Engineer: This site on a monoheme cytochrome c from Alteromonadales mixes greasy helical surface with many lysines and several acidic residues. How does a nanobody satisfy both kinds of chemistry?

Target: MKKILLTLVAGTLLASTAQAHNFEDAKDAIQYRQSGFSLIAYNFGDMGAMMKGKKPFDAETFAMRAKNVAALSHIPFEGFIDGSDKGDTEALAKVWQDKADFDAKMKTFQENAAILATVAQKGDQAEIKQAFMDTGKSCKGCHDVYKKD

Starting nanobody: QVQLVESGGGLVQAGGSLRLSCAASGRIFSNYAMGWFRQAPGKEREFVAAISRFNGITYYADSVKGRFTISRDNAKNTVYLQMNSLKPEDTAVYYCAALIIAIGDDDDRELVSYWGQGTQVTVSS

The predicted pose of the binder on its target:
């Protein structure tokens, strides 16, 4: 009985994770992650413009942009299904060859984006700049290894 | 492996003008902000100018505001630095840079993914 329950639980967990990515094909997965990254880039870039005075700094808008980056940081990860290194993509096959490192870099980005969202609500400009730079460095870290030149 | 190719450096008299060019791949232009840094002998590499990839917002170091203009030509995948009213203090090696994002200060150095080889600018008095 206990061995059968352990097997069913393991199989159920694997099936549950597989069903979270119900893309019809690789093209849909690629479009999904590319759209997610475009939204991240816009929100993060708008924060940068406000920090440097290229547009008025509005604390509510800035905090909202940071929350968007944090939430969006989880979205593109779902789009890296098997076989989606082919087609209209800038992702290198290394994503799937070095999956543990790719996952670690995505997690670092997600963690830094979450810190930025928290710090953006406080209004301390030195902490905000540090969290913004840390998030930017985690973007760079993944791009340098896993994106086509 | 060269991703950024600078040109246009040289010797110029104080008060003169020079235009630097940096050619990059289309993937760099679509994914990165573009900028210029400079390094004088015995000094750290310092920010000069950057242009955002999203909306063309430009950033300048205080020491070059009003004298230098950064621009980009997306059809040629080229970024330019027009340098006017040059001073001997502008003498440096100028580096093209591709950055994940530009905020317009020396900390942008930490966000550079690709550096050019550098081009020497010498301003004689």
């Amino acid at each position: 009985m206990k061995k059968i329950l352990l097997t069913l639980v393991a199989g159920t967990l694997l099936a549950s994770t597989a069903q979270a990515h119900n893309f019809e094909d690789a093209k849909d997965a690629i479009q999904y992650r590319q759209s997610g990254f475009s939204l991240i880039a816009y929100n993060f870039g708008d924060m940068g413009a406000m920090m440097k005075g290229k547009k008025p700094f509005d604390a509510e808008t800035f905090a909202m942009r940071a929350k968007n980056v944090a939430a969006l940081s989880h979205i593109p990860f779902e789009g890296f299904i098997d076989g989606s290194d082919k087609g209209d993509t800038e992702a290198l096959a290394k994503v799937w060859q070095d999956k543990a490192d790719f996952d670690a870099k995505m997690k670092t980005f997600q963690e830094n984006a979450a810190i930025l969202a928290t710090v953006a609500q406080k209004g301390d400009q030195a902490e905000i700049k540090q969290a913004f730079m840390d998030t930017g460095k985690s973007c760079k870290g993944c791009h340098d290894v896993y994106k086509k030149d | 492996q060269v991703q950024l190719v600078e040109s246009g450096g040289g010797l110029v008299q104080a008060g003169g003008s020079l235009r630097l060019s940096c050619a990059a791949s289309g993937r760099i232009f679509s994914n990165y902000a573009m900028g210029w840094f400079r390094q004088a002998p015995g000094k750290e590499r310092e920010f000069v100018a950057a242009i955002s990839r999203f909306n063309g917002i430009t950033y300048y170091a205080d020491s070059v505001k009003g004298r230098f203009t950064i621009s980009r030509d997306n059809a040629k995948n080229t970024v330019y630095l027009q340098m006017n009213s040059l001073k001997p203090e502008d003498t440096a090696v100028y580096y093209c840079a591709a950055l994940i994002i530009a905020i317009g200060d020396d900390d942008d150095r930490e966000l550079v993914s690709y550096w050019g080889q550098g081009t020497q600018v010498t301003v004689s008095s």

Analyst: It starts with hydrophobic CDR3 residues on the helices and acidic ones beside the lysines. Numbering is sequential along each chain, and mutations are always in the binder. All structures and outcomes here are computed, so experiments might disagree.

Engineer: True or false: Glu110Asp with Ser113Thr, both in CDR3, changes predicted binding very little.

Analyst: False; it deteriorates. Asp110 keeps the salt bridge to target Lys137, but Thr113 loses serine's hydrogen bond to target Asp144, a possible cause. The starting design stays.

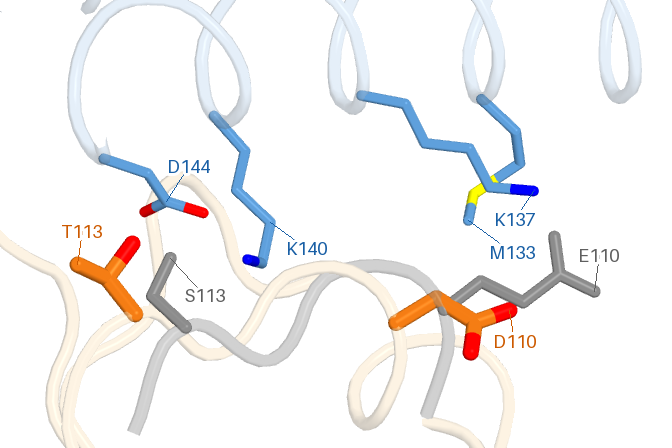
Glu110Asp and Ser113Thr near target Lys137 and Asp144, with old side chains gray, new ones orange and target residues blue. The close-ups each come from a single predicted structure, whose polar contacts are dashed; a bond that most other predictions lack is treated as absent in the text.

Engineer: Does the candidate with Ser52Asn in CDR2 and Ser113Arg hold the target more tightly?

Analyst: In the prediction, yes. Position 52 has no steady contact either way. Arg113 goes beyond serine's hydrogen bond, forming salt bridges with target Asp144 and Asp149 and hydrogen bonds to the backbone of His143 and Lys147. Binder Tyr32 also gains a hydrogen bond to His143. A long cation seems to suit this acidic patch, though the mutations come together. Both carry forward.

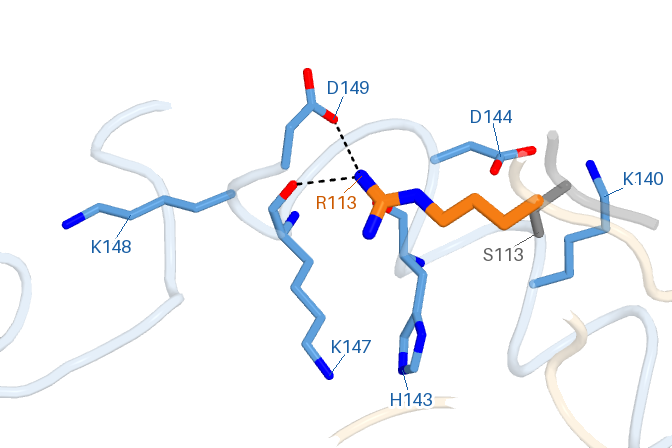
Ser113Arg with target His143, Asp144, Lys147 and Asp149.

Engineer: Will the target be bound less tightly after Phe54Tyr in CDR2 and Leu111Val in CDR3?

Analyst: Yes, much less tightly than by the best design so far, the model predicts. Phe54 rests against target Ala41 and Tyr42, which tyrosine only grazes. Val111 keeps leucine's partners, Met133, Gly136 and Lys137. Either the added hydroxyl or the shorter side chain could spoil the fit.

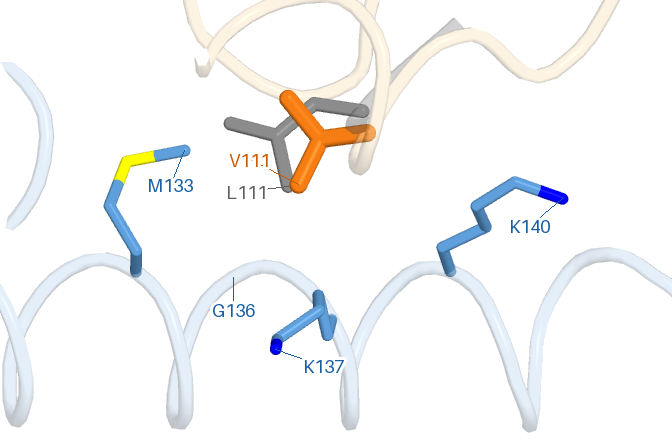
Leu111Val with target Met133, Gly136 and Lys137.

Engineer: How does Ile103Leu, in CDR3, fare against the best design so far?

Analyst: It is predicted to fare better, and is kept. Leucine retains isoleucine's contacts with target Gly48, Lys129 and Phe132 and adds Lys52. Branching farther from the backbone probably fits better between the ring and the lysines' hydrocarbon stems.

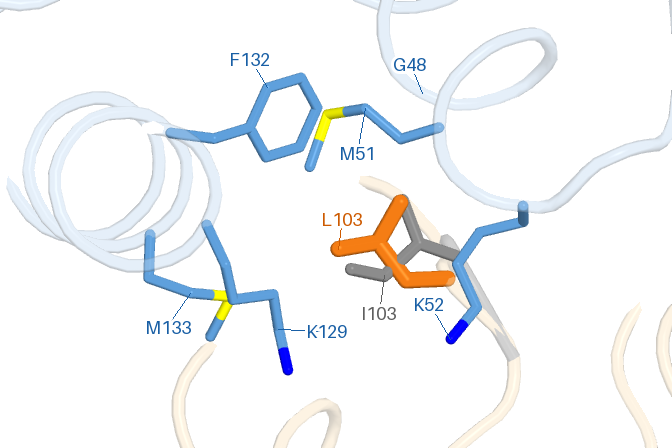
Ile103Leu with target Gly48, Lys52, Lys129 and Phe132.

Engineer: Does binding get worse or better with Arg27Leu in CDR1 and Leu103Arg?

Analyst: Far worse, most likely. The model cannot place the binder reliably, so the new contacts are unknown. Leucine cannot replace Arg27's salt bridge to target Glu90, and Arg103 would bring positive charge near Lys52 and Lys129. Either could be responsible.

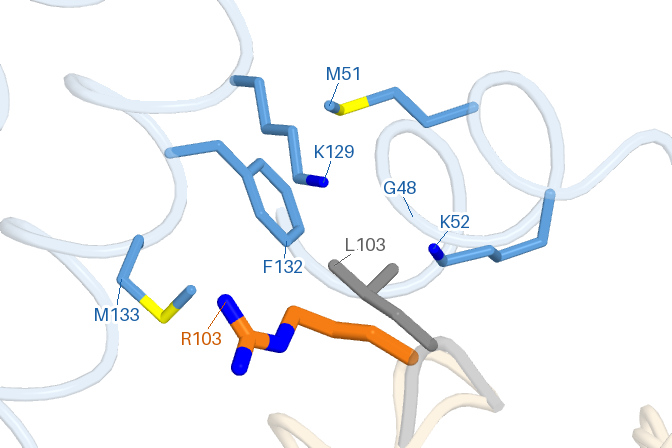
Leu103Arg with target Lys52, Lys129 and Phe132.

Engineer: Consider Thr58Pro in CDR2 with Leu103Phe. Does that raise, lower or preserve binding?

Analyst: It lowers predicted binding. Pro58 keeps the backbone hydrogen bond to target Lys54, and Phe103 adds Met51 to leucine's partners. However, binder Ile101 loses Phe132, and Tyr32 its hydrogen bond to His143. The larger ring may displace its neighbours, or proline may strain its loop.

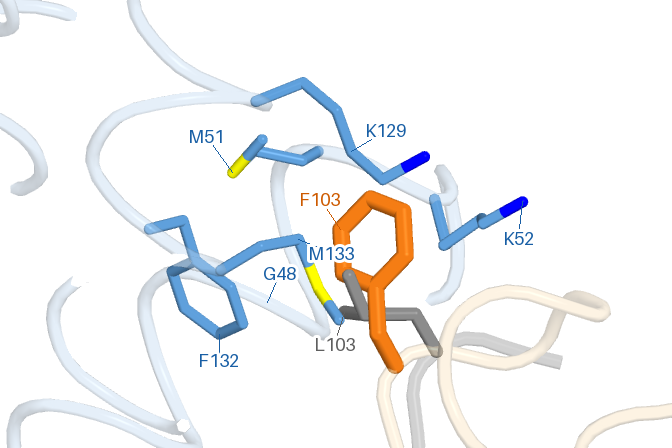
Leu103Phe with target Met51, Lys52 and Phe132.

Engineer: True or false: Ile57Leu in CDR2 with Glu110Trp leaves predicted binding about the same.

Analyst: False; it deteriorates sharply. Leu57 only brushes target Lys54, where isoleucine sits snugly. Trp110 gives up the salt bridge to Lys137 and makes little contact in return. Both losses plausibly contribute.

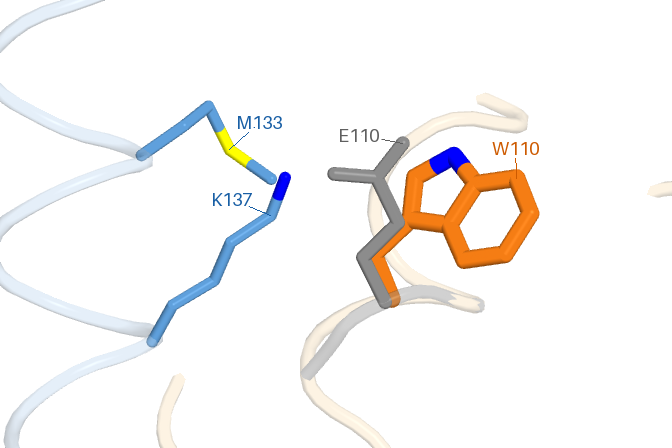
Glu110Trp with target Met133 and Lys137.

Engineer: Does the candidate with Phe54Ile and, in CDR3, Ile101Glu grip more tightly?

Analyst: Yes, according to the model, and it becomes the best design so far. Ile54 keeps target Ala41 and Tyr42. Glu101 still lies against Phe44 and Phe132, loses Gly45 and forms no salt bridge. These contacts don't explain the gain, and neither mutation can be credited alone.

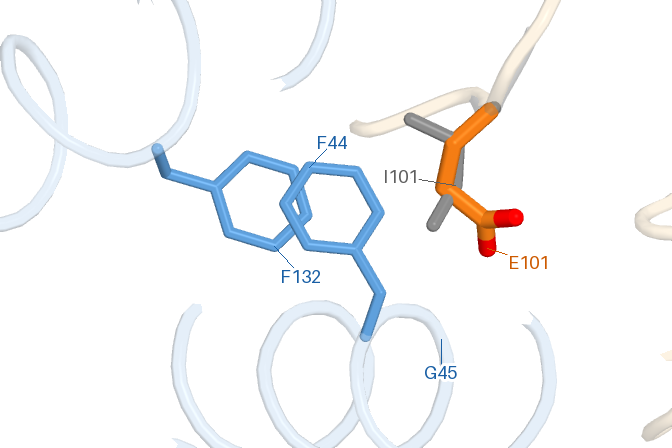
Ile101Glu with target Phe44, Gly45 and Phe132.

Engineer: Will the target be held less tightly after Asp105Trp in CDR3?

Analyst: Yes, the predicted loss is large. Asp105 forms salt bridges with target Lys52 and Lys129. Tryptophan touches both, plus Met51 and Met133, but cannot pair with their charges, and binder Tyr32 loses His143. Extra hydrophobic contact is apparently a poor substitute here.

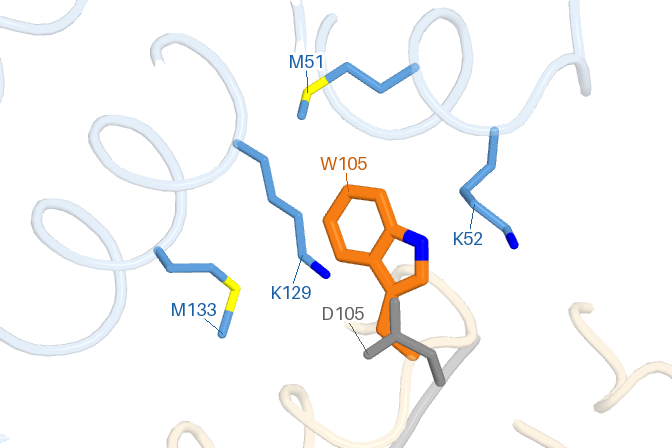
Asp105Trp with target Met51, Lys52, Lys129 and Met133.

Engineer: How does Arg113Asp compare with the best design so far?

Analyst: It fares far worse in the prediction. Aspartate hydrogen-bonds to target His143, but both salt bridges vanish and its negative charge sits near Asp144. Binder Asn31 and Tyr32 also lose their hydrogen bonds to Glu90 and His143. This lone mutation suggests that arginine's charge and reach matter.

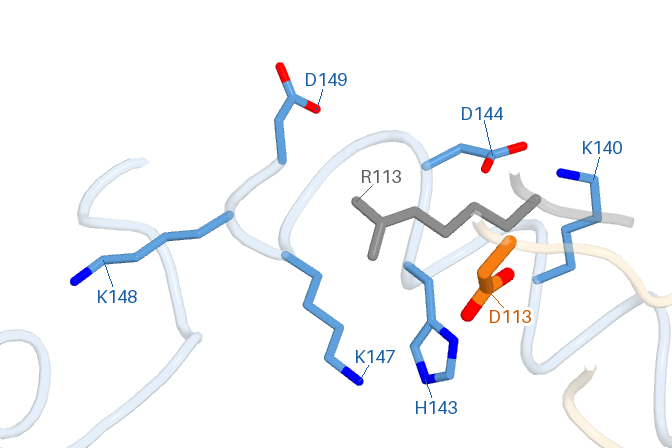
Arg113Asp with target His143, Asp144 and Asp149.

Engineer: Is binding worse or better with Tyr32Leu in CDR1 and Leu103Ile?

Analyst: Worse, the model suggests. Tyr32 leans on target His143 and hydrogen-bonds to it, whereas Leu32 finds no lasting partner. Ile103 keeps Gly48, Lys52 and Phe132, but isoleucine is the weaker choice in the earlier direct comparison, so both mutations may cost something.

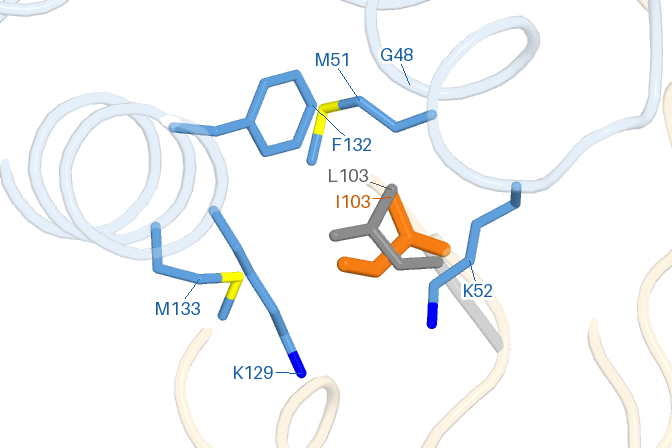
Leu103Ile with target Gly48, Lys52 and Phe132.

Engineer: Consider Arg27Ile with Tyr59Phe in CDR2. Is binding raised, lowered or preserved?

Analyst: Predicted binding is greatly lowered, and no trustworthy arrangement emerges. Isoleucine cannot supply Arg27's salt bridge to target Glu90, while Phe59 removes the hydroxyl from a ring lying against Lys52 and Lys54. Both candidates lacking Arg27 lose a reliable pose, which implicates it, although each carries another mutation.

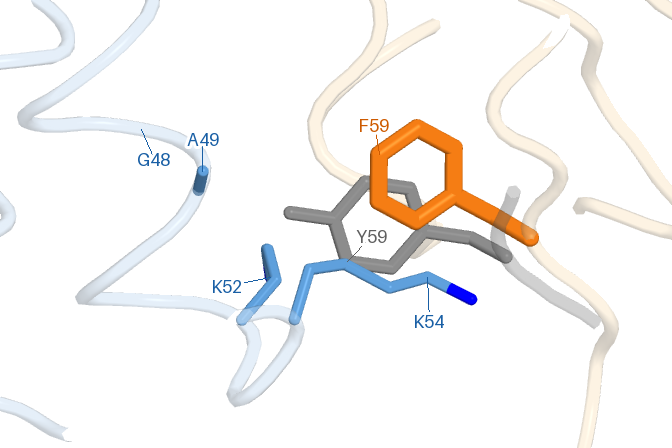
Tyr59Phe with target Lys52 and Lys54.

Engineer: True or false: Tyr32Trp with Glu110Lys hardly changes predicted binding.

Analyst: False; it falls steeply. Trp32 still touches target His143, but without the hydrogen bond. Lys110 loses the salt bridge and scarcely meets Lys137, as might be expected of two positive charges. The two effects cannot be separated.

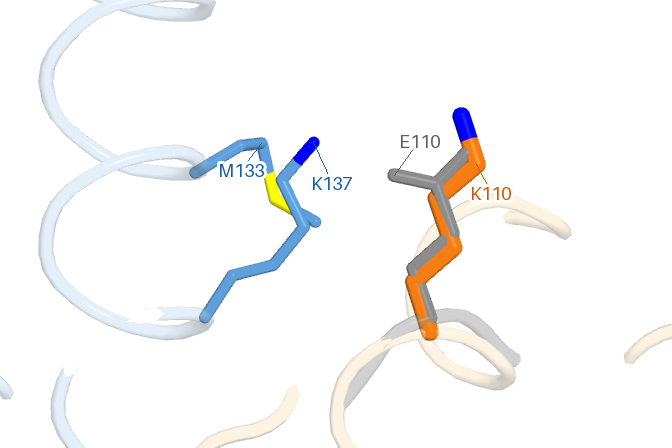
Glu110Lys with target Met133 and Lys137.

Engineer: Does the candidate with Tyr32Ser and Arg113His hold on more tightly?

Analyst: Seemingly not; its modelled grip loosens greatly. Ser32 loses target His143, and His113 trades arginine's network for glancing contact with Lys140 and Asp144. Both replacements are probably too short, and histidine is mostly uncharged.

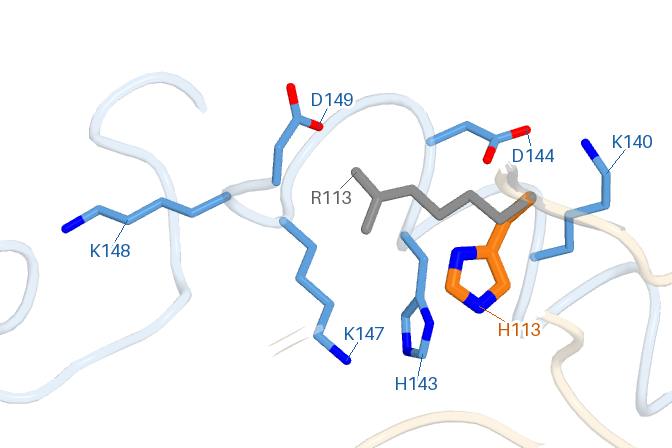
Arg113His with target Lys140, His143, Asp144 and Asp149.

Engineer: Will the target be bound less tightly after Leu111Met and Arg113Gln?

Analyst: Yes, less tightly in the model. Met111 gains target Phe44 and Phe132 but loses Lys137. Gln113 hydrogen-bonds to Asp144, yet being neutral it forms neither salt bridge, which may outweigh any added packing.

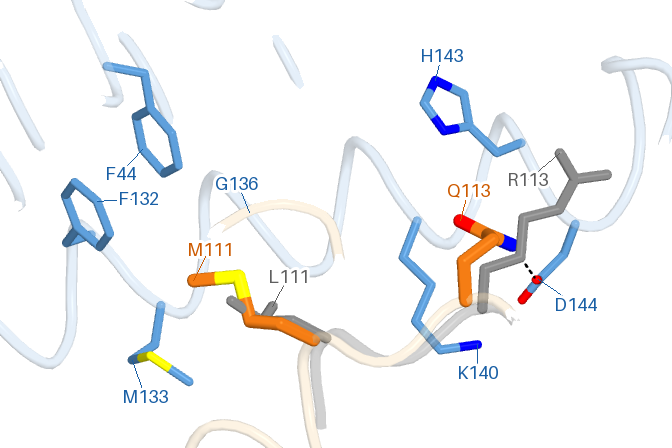
Arg113Gln and Leu111Met with target Phe44, Phe132, His143 and Asp144.

Engineer: Which design comes out best overall?

Analyst: The one carrying Ser52Asn, Phe54Ile, Ile101Glu, Ile103Leu and Ser113Arg. It is predicted to bind far better than the start, with a confidently modelled interface.

Final nanobody: QVQLVESGGGLVQAGGSLRLSCAASGRIFSNYAMGWFRQAPGKEREFVAAINRINGITYYADSVKGRFTISRDNAKNTVYLQMNSLKPEDTAVYYCAALIEALGDDDDRELVRYWGQGTQVTVSS

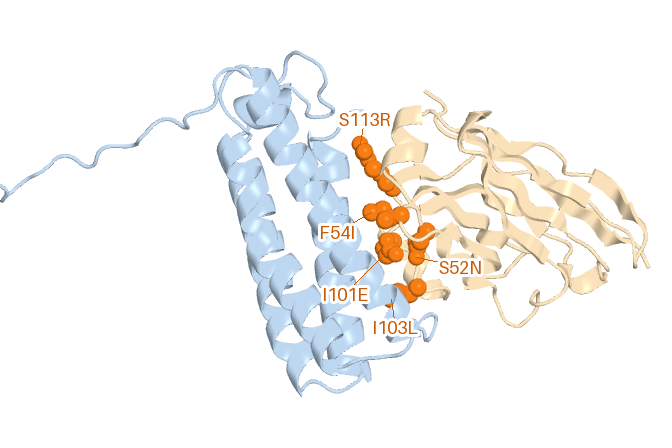
The final complex, with the target pale blue, the binder pale orange and side chains that differ from the start as orange spheres.

Engineer: So what does this target want from a binder?

Analyst: The predictions favor aliphatic packing flanked by matched charges. Single mutations give the clearest evidence: leucine at binder 103 against target Gly48, Lys52 and Phe132, aspartate at 105 for Lys52 and Lys129, and arginine at 113 for Asp144 and Asp149.

Paired mutations more tentatively support binder Arg27 facing target Glu90, Tyr32 hydrogen-bonding to His143, Glu110 facing Lys137, and hydrophobic side chains at 54, 57 and 111. Ile54 and Glu101 are favored together, for unclear reasons.

The predictions argue against placing like charges together, shortening side chains that reach polar partners, and trading salt bridges for bulk, even when the larger residue touches more of the target.